Biochemist: The target is an MmcQ/YjbR family DNA-binding protein from Negativicutes.

Target sequence: MFRHASNRKWFALIMNVKRTVLHKDGTPDLLDVMNLKIRPQEAEQLHHIPGIYPAYHMNHRLWISVVLDNSLADEAILALIKASYLLTE

Starting minibinder: MTKEEEVERIIEFFEEAAEEGSEIRSFTFKVKNEEDLEYALEIIRRLREYIRRRKSKNKGHPPYVIRFFPDDEDEEDLAEDEEFVRLLLEDEE

Predicted structure:
């Protein structure tokens, strides 16, 4: 029996995937992405940020994929990581 | 191994893996407290810099995974995560 995504113990998962995994009309080049937990009430707002996508094969209300090579400042990325860590505690 | 040494080992992999024939690597970084979280944030900062440099040189990189876990992981959870990650990677063409 597979566990629900909300039961996963990791709070950040970095991997490289083809852009097409996240975006159908993208090029097939590799992206370095980080999957993070979010609060469901923040999902809609976060999905409007360039470089943040609903996480592939995961509950889109609970997880996002952040493209690490995007225009967001380091402190914005780090704040998202801290928030995910706190949700996992 | 110290957390500082763990950070350096992960970063060295990324710098090395630009060579042909590099093996797929997976890493787990445990975060028990705020000090560990600061090291995890350091990994992220250095990875972003590396990725920008790699792309400016138009270089690829072999498949890899880095997992950030709180302290209380168990073997069953790790196995489920490995299967999930493999599924994500299998969607590549």
């Amino acid at each position: 029996m597979f566990r629900h995504a909300s039961n996963r113990k990791w709070f950040a998962l970095i991997m490289n995937v083809k852009r097409t995994v996240l975006h159908k009309d993208g090029t097939p080049d590799l992206l370095d992405v980080m999957n993070l937990k979010i609060r469901p009430q923040e999902a809609e707002q976060l999905h409007h940020i360039p470089g943040i996508y609903p996480a592939y094969h995961m509950n889109h209300r609970l997880w996002i994929s952040v493209v690490l090579d995007n225009s967001l400042a380091d402190e914005a990325i780090l704040a998202l990581i801290k928030a995910s860590y706190l949700l996992t505690e | 191994m110290t957390k500082e040494e763990e950070v350096e080992r992960i970063i060295e992999f990324f710098e090395e893996a630009a060579e042909e024939g590099s093996e797929i690597r997976s890493f787990t970084f445990k975060v028990k407290n705020e000090e560990d979280l600061e090291y995890a944030l350091e990994i992220i900062r250095r990875l972003r810099e590396y990725i920008r440099r790699r792309k400016s040189k138009n270089k690829g990189h072999p498949p890899y995974v880095i997992r950030f876990f709180p302290d209380d992981e168990d073997e069953e959870d790790l196995a489920e995560d490995e299967e999930f990650v493999r599924l994500l990677l299998e969607d590549e063409e």

Structural biologist: All the structures and binding effects here come from computation, not measurement.

Biochemist: Would a design with F68→E and F69→L be expected to beat the starting binder?

Structural biologist: Probably not; it would fall short. The binder's F68 pairs its strand backbone with target F11 and A12 and packs against them and I14, while F69 lies against target K9 and W10. Neither replacement holds a steady contact, and the pose shifts. Charged glutamate likely suits that hydrophobic patch poorly, though both changes may contribute.

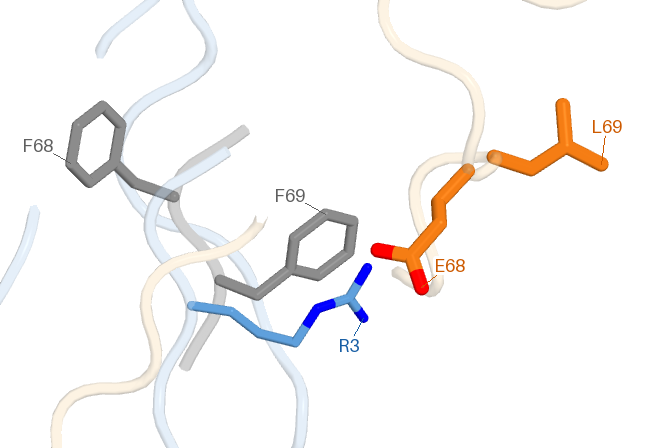
F68→E and F69→L near target R3, with the old binder overlaid on the new pose, old side chains gray, new ones orange and target residues blue. Throughout, dashed lines are the polar contacts of just the one model drawn; the text counts only contacts that most of the models share.

Biochemist: What's the predicted effect of E83→D and L88→V on binding?

Structural biologist: Neutral. Both sit in the binder's third helix, where neither acid at 83 engages the target steadily. The shorter V88 loses target H57 but keeps M15 and Y56, which apparently suffices.

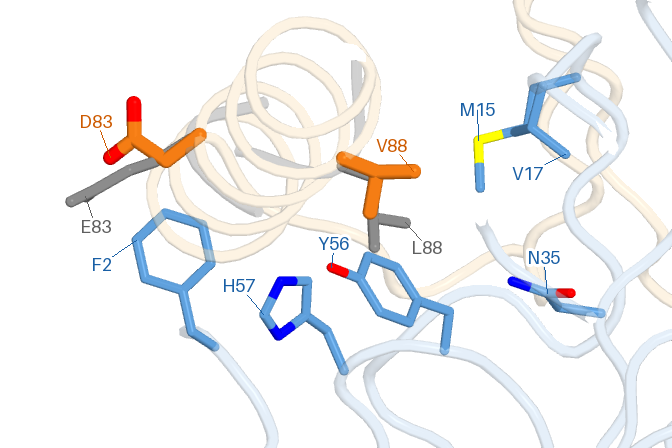
E83→D and L88→V, with target M15, Y56 and H57.

Biochemist: What happens to predicted affinity with R48→Q and I51→F?

Structural biologist: It falls. From the binder's second helix, R48 hydrogen-bonds to the backbone of target L68, N70 and L72 and forms a salt bridge with D74. Glutamine, shorter and uncharged, retains only L68. F51 also gives up isoleucine's packing against target D32, L68 and D69, so either loss could matter.

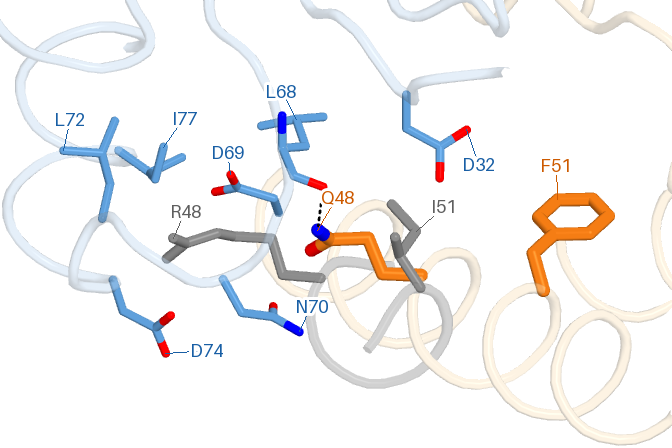
R48→Q and I51→F, with target D32, L68, N70 and D74.

Biochemist: With K32→L and L37→A, is the binder predicted to become less sticky?

Structural biologist: Yes, less sticky. L37, in the second helix, rests against target F11, K82 and Y85, whereas alanine reaches only K82. The binder's loop gains a backbone hydrogen bond from L32 to target Y85, but that seems not to offset the lost hydrophobic packing.

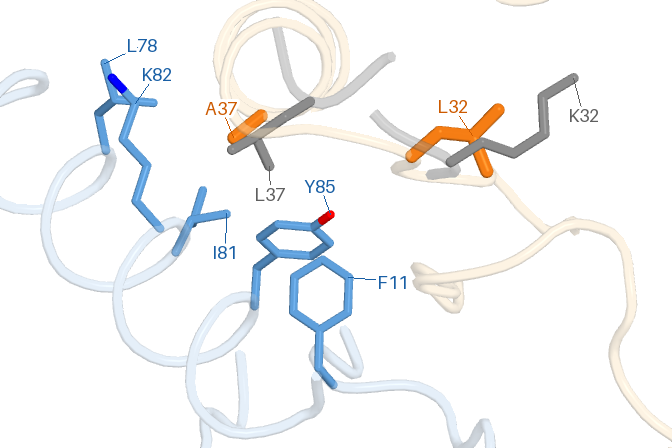
K32→L and L37→A, with target F11, K82 and Y85.

Biochemist: Are I51→V and I66→M neutral for modelled binding?

Structural biologist: No, they're detrimental. The smaller V51 still touches target D32 but lets go of L68 and D69. M66 preserves the strand's backbone pairing with target I14. That points toward position 51, although neither change is tested alone.

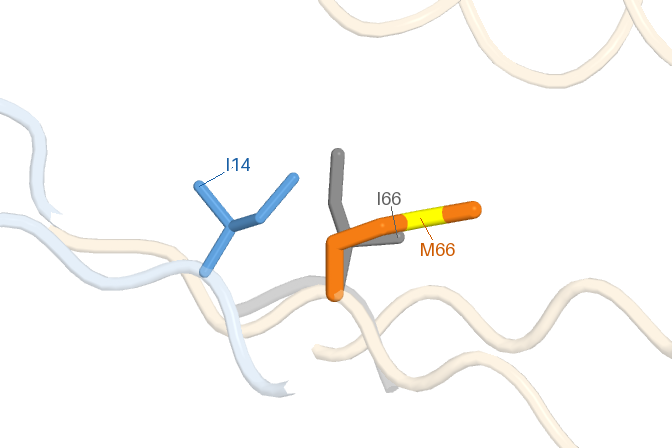
I66→M, with target I14.

Biochemist: Do N33→P and L47→S disrupt the predicted association?

Structural biologist: Yes, severely. The original residues only graze the target; now P33 packs against target Y85, and S47 still just brushes I14. Elsewhere, the binder's K55 loses its salt bridge to target D69. Direct contacts hardly explain so large a drop. Perhaps proline constrains the loop, or little serine weakens the second helix.

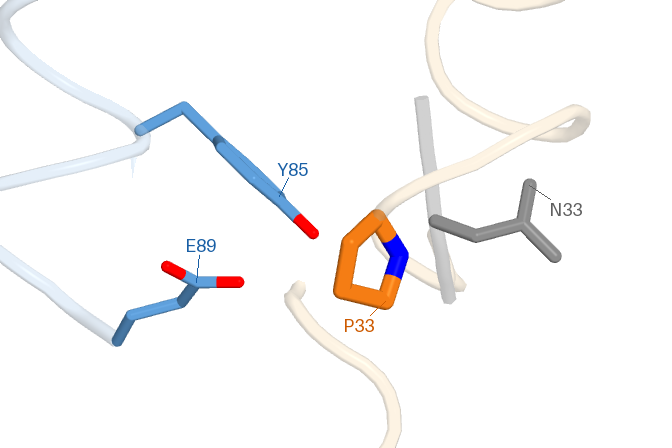
N33→P, with target Y85 and E89.

Biochemist: If a design with D71→R and D81→S were built, would it beat the incumbent?

Structural biologist: Most likely, yes. In the third helix, S81 keeps aspartate's packing against target W10 but loses the hydrogen bond to it and the salt bridge to R8. Loop residue 71 goes from no steady contact to skimming target K9, T88 and E89. Replacing an acid with a base near E89 might help, but the contacts give no clear explanation. Both changes carry forward in the new incumbent.

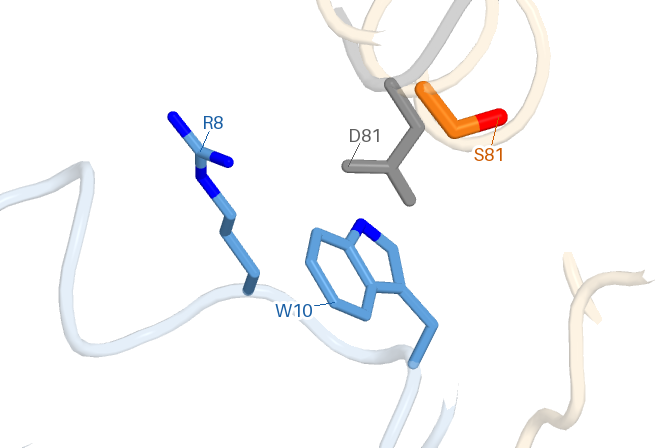
D81→S, with target R8 and W10.

Biochemist: What effect are H61→R and Y64→W predicted to have on binding?

Structural biologist: A negative one. The binder's strand residue Y64 packs along target I14, M15 and N16, hydrogen-bonding to N16 through its backbone and to D32 through its side chain. Tryptophan, bulkier and without the hydroxyl, keeps only packing against I14 and D32, which may explain the decline. Loop position 61 stays peripheral.

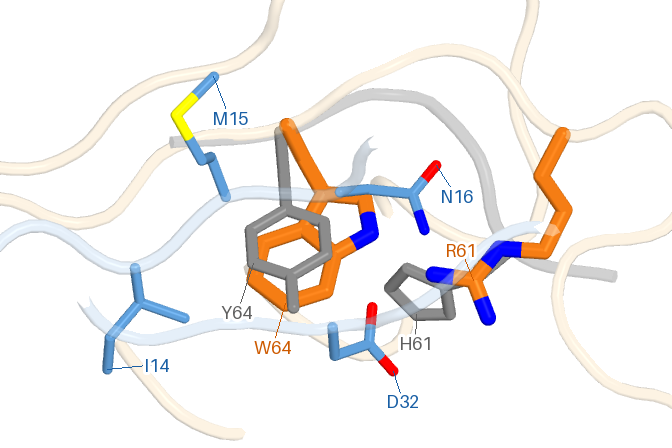
H61→R and Y64→W, with target I14, M15, N16 and D32.

Biochemist: How does computed affinity respond to R48→H and R67→E?

Structural biologist: It drops. H48 hydrogen-bonds to target D74 and the D69 backbone, but arginine's salt bridge and its bonds to N70 and L72 disappear. Strand residue 67 touches target L13 either way. The charge reversal could contribute, but as with glutamine, position 48 seems to miss arginine's reach and charge.

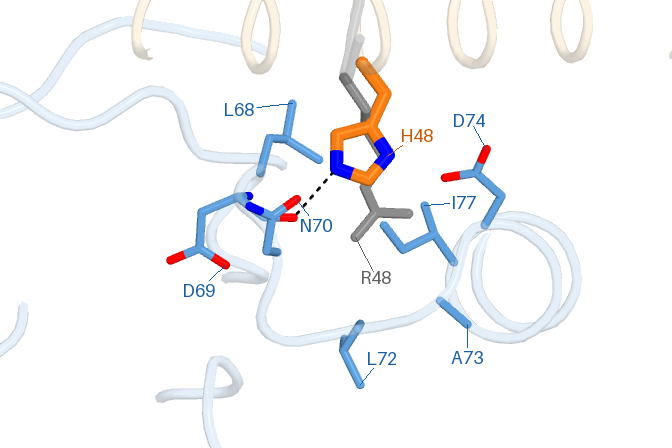
R48→H, with target D69, N70, L72 and D74.

Biochemist: Do L47→R and D91→W make the binder less sticky in the predictions?

Structural biologist: No, it's about equally sticky. R47 trades leucine's contact with target I14 for a salt bridge to D32, and its long side chain still packs against L68. W91, in the binder's tail, picks up target Y56 where aspartate has no steady partner. New contacts need not add up to a gain, and the incumbent stays.

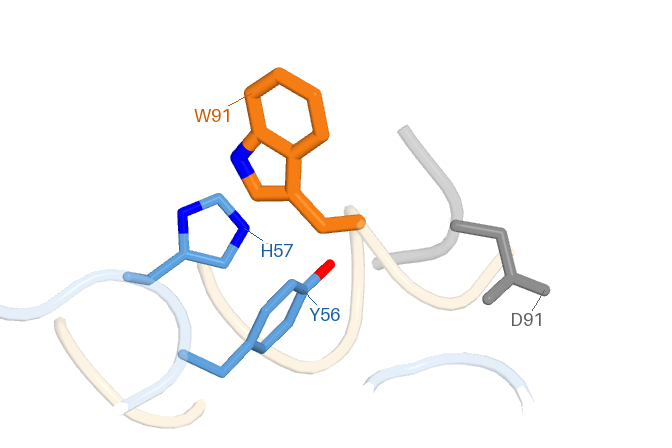
D91→W, with target Y56 and H57 and the old binder overlaid on the new pose.

Biochemist: Is the pair E34→V and F69→T expected to be neutral for binding?

Structural biologist: No, it's beneficial. T69 gives up phenylalanine's packing against target K9 for a hydrogen bond to that residue's backbone, and stays against W10. Threonine also suits strands well. V34, in the second helix, lightly touches target K82 and Y85, where glutamate has no steady contact. Either change could be responsible, and both join the incumbent.

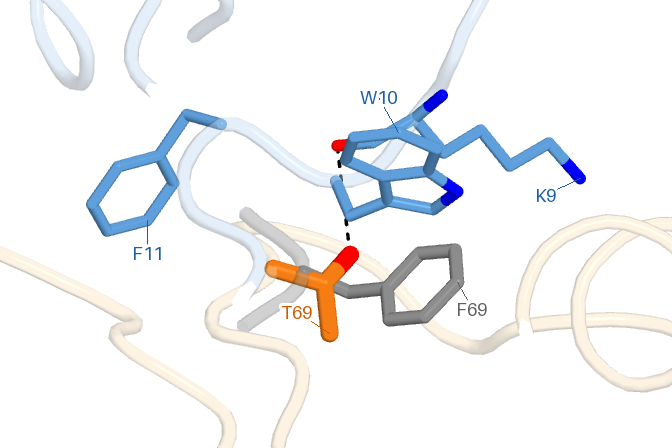
F69→T, with target K9, W10 and F11.

Biochemist: Would L37→M and L89→M disrupt the modelled association?

Structural biologist: No, it's essentially unaffected. M37 loses target K82 but, unlike alanine, still covers F11 and Y85, suggesting that hydrophobic bulk is what counts there. In the third helix, M89 settles against target N16 and L30, which leucine only skims, without a net benefit.

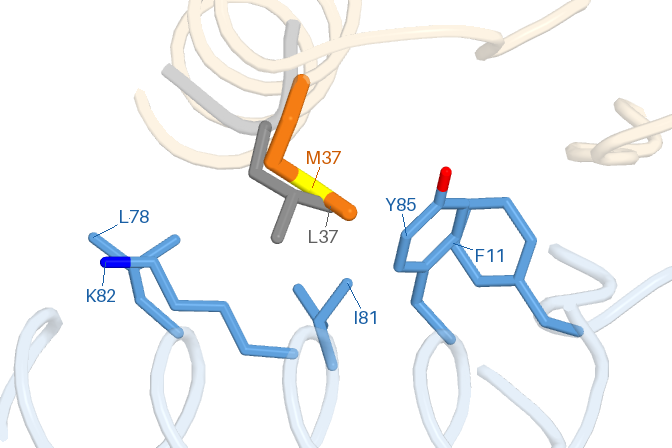
L37→M, with target F11, K82 and Y85.

Biochemist: Would a design with Y64→L and R67→I be predicted to outdo the incumbent?

Structural biologist: Probably not; it would do worse. L64 makes only glancing contact with target I14, M15 and N16, and tyrosine's hydrogen bonds vanish, as does the backbone bond from the binder's P62 to target N16. Residue 67 lies against target W10 before and after, so position 64 is the likelier cause.

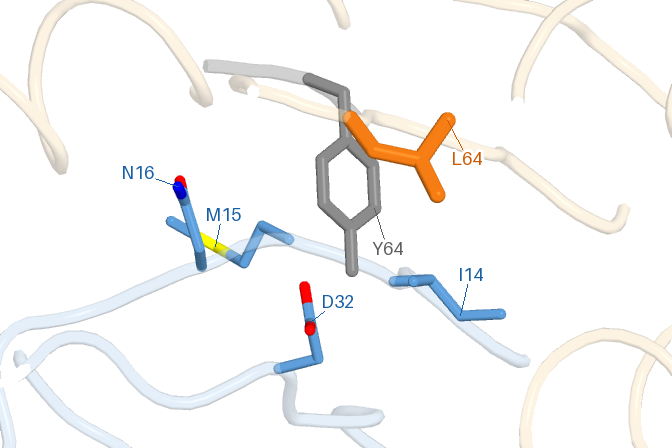
Y64→L, with target I14, M15, N16 and D32.

Biochemist: What do P63→T and Y64→S do to predicted binding?

Structural biologist: Little. Serine also loses tyrosine's packing and hydrogen bonds. However, T63 has the backbone NH that proline lacks, and its backbone now bonds to target N16, while the binder's N58 engages target L30. These gains may compensate, so tyrosine isn't indispensable in every setting. The incumbent stays.

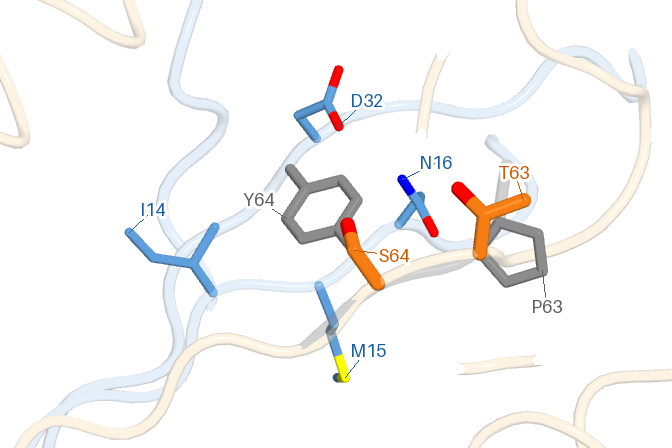
P63→T and Y64→S, with target I14, M15, N16 and D32.

Biochemist: Where does predicted affinity go with R52→P and Y64→N?

Structural biologist: Sharply down. N64 has no steady target contact, and the binder's nearby P62 and V65 lose target N16 and L13. R52 only brushes target N70, and P52 loses even that, but proline may also distort the second helix. The two effects can't be separated.

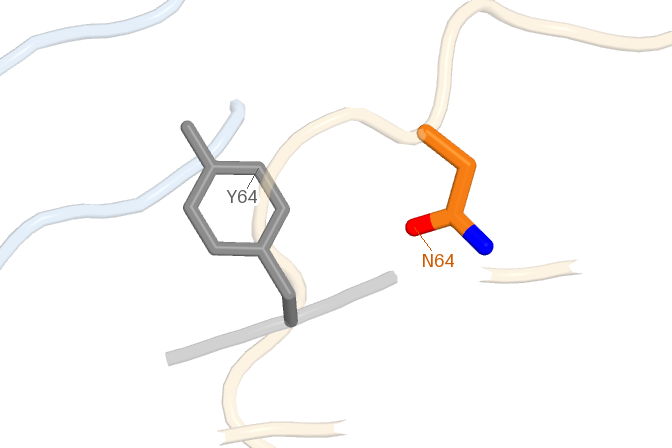
Y64→N, with the old binder overlaid on the new pose and no target residue near enough to draw.

Biochemist: With F84→I and E92→A, should we expect a less sticky binder?

Structural biologist: No, about equally sticky. In the third helix, I84 keeps target M15 and M58, exchanging L13 and H57 for W10, so another sizeable hydrophobic residue seems to serve. A92 still touches target K18 without glutamate's salt bridge, at no evident net cost.

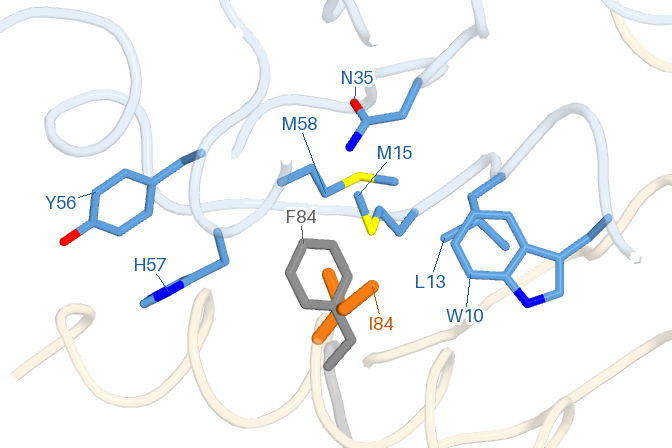
F84→I, with target W10, L13, M15, H57 and M58.

Biochemist: Which design comes out best overall?

Structural biologist: The one carrying E34→V, F69→T, D71→R and D81→S. It is predicted to bind better than the starting binder, with a confidently modelled interface.

Final sequence: MTKEEEVERIIEFFEEAAEEGSEIRSFTFKVKNVEDLEYALEIIRRLREYIRRRKSKNKGHPPYVIRFTPRDEDEEDLAESEEFVRLLLEDEE

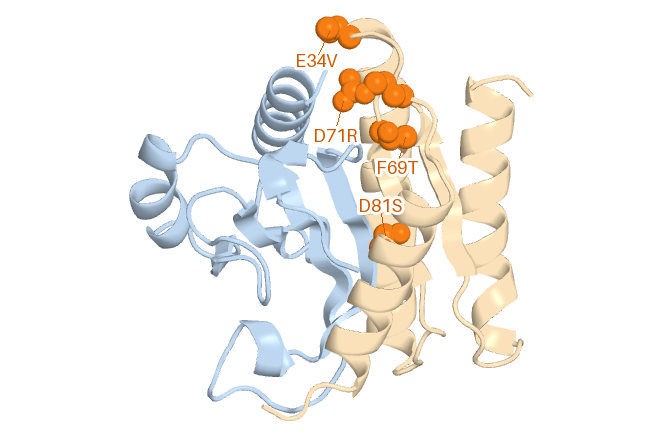
The final complex, with the target pale blue, the binder pale orange and side chains that differ from the start as orange spheres.

Biochemist: So what does this target want from a binder?

Structural biologist: Since the changes come in pairs, individual preferences are inferences. The predictions favor a strand whose backbone pairs with target F11, A12 and I14 through binder positions 66 and 68. They favor phenylalanine at 68 over that hydrophobic patch, threonine at 69 bonding to the target's K9 backbone, and tyrosine at 64 linking target N16 and D32.

In the second helix, they favor arginine at 48 for target D74 and the adjoining loop, isoleucine at 51 against target D32 and L68, and leucine or methionine at 37 against target F11 and Y85. In the third, hydrophobic residues at 84 and 88 cover the surface around target M15, with latitude in shape. V34, R71 and S81 belong to the favored combination, though their separate contributions are unknown.

The predictions argue against charge at 68, shorter side chains at 48, alanine at 37, and replacing Y64 without compensating contacts. Above all, they disfavor the pairs that put proline at 33 with serine at 47, or proline at 52 with asparagine at 64.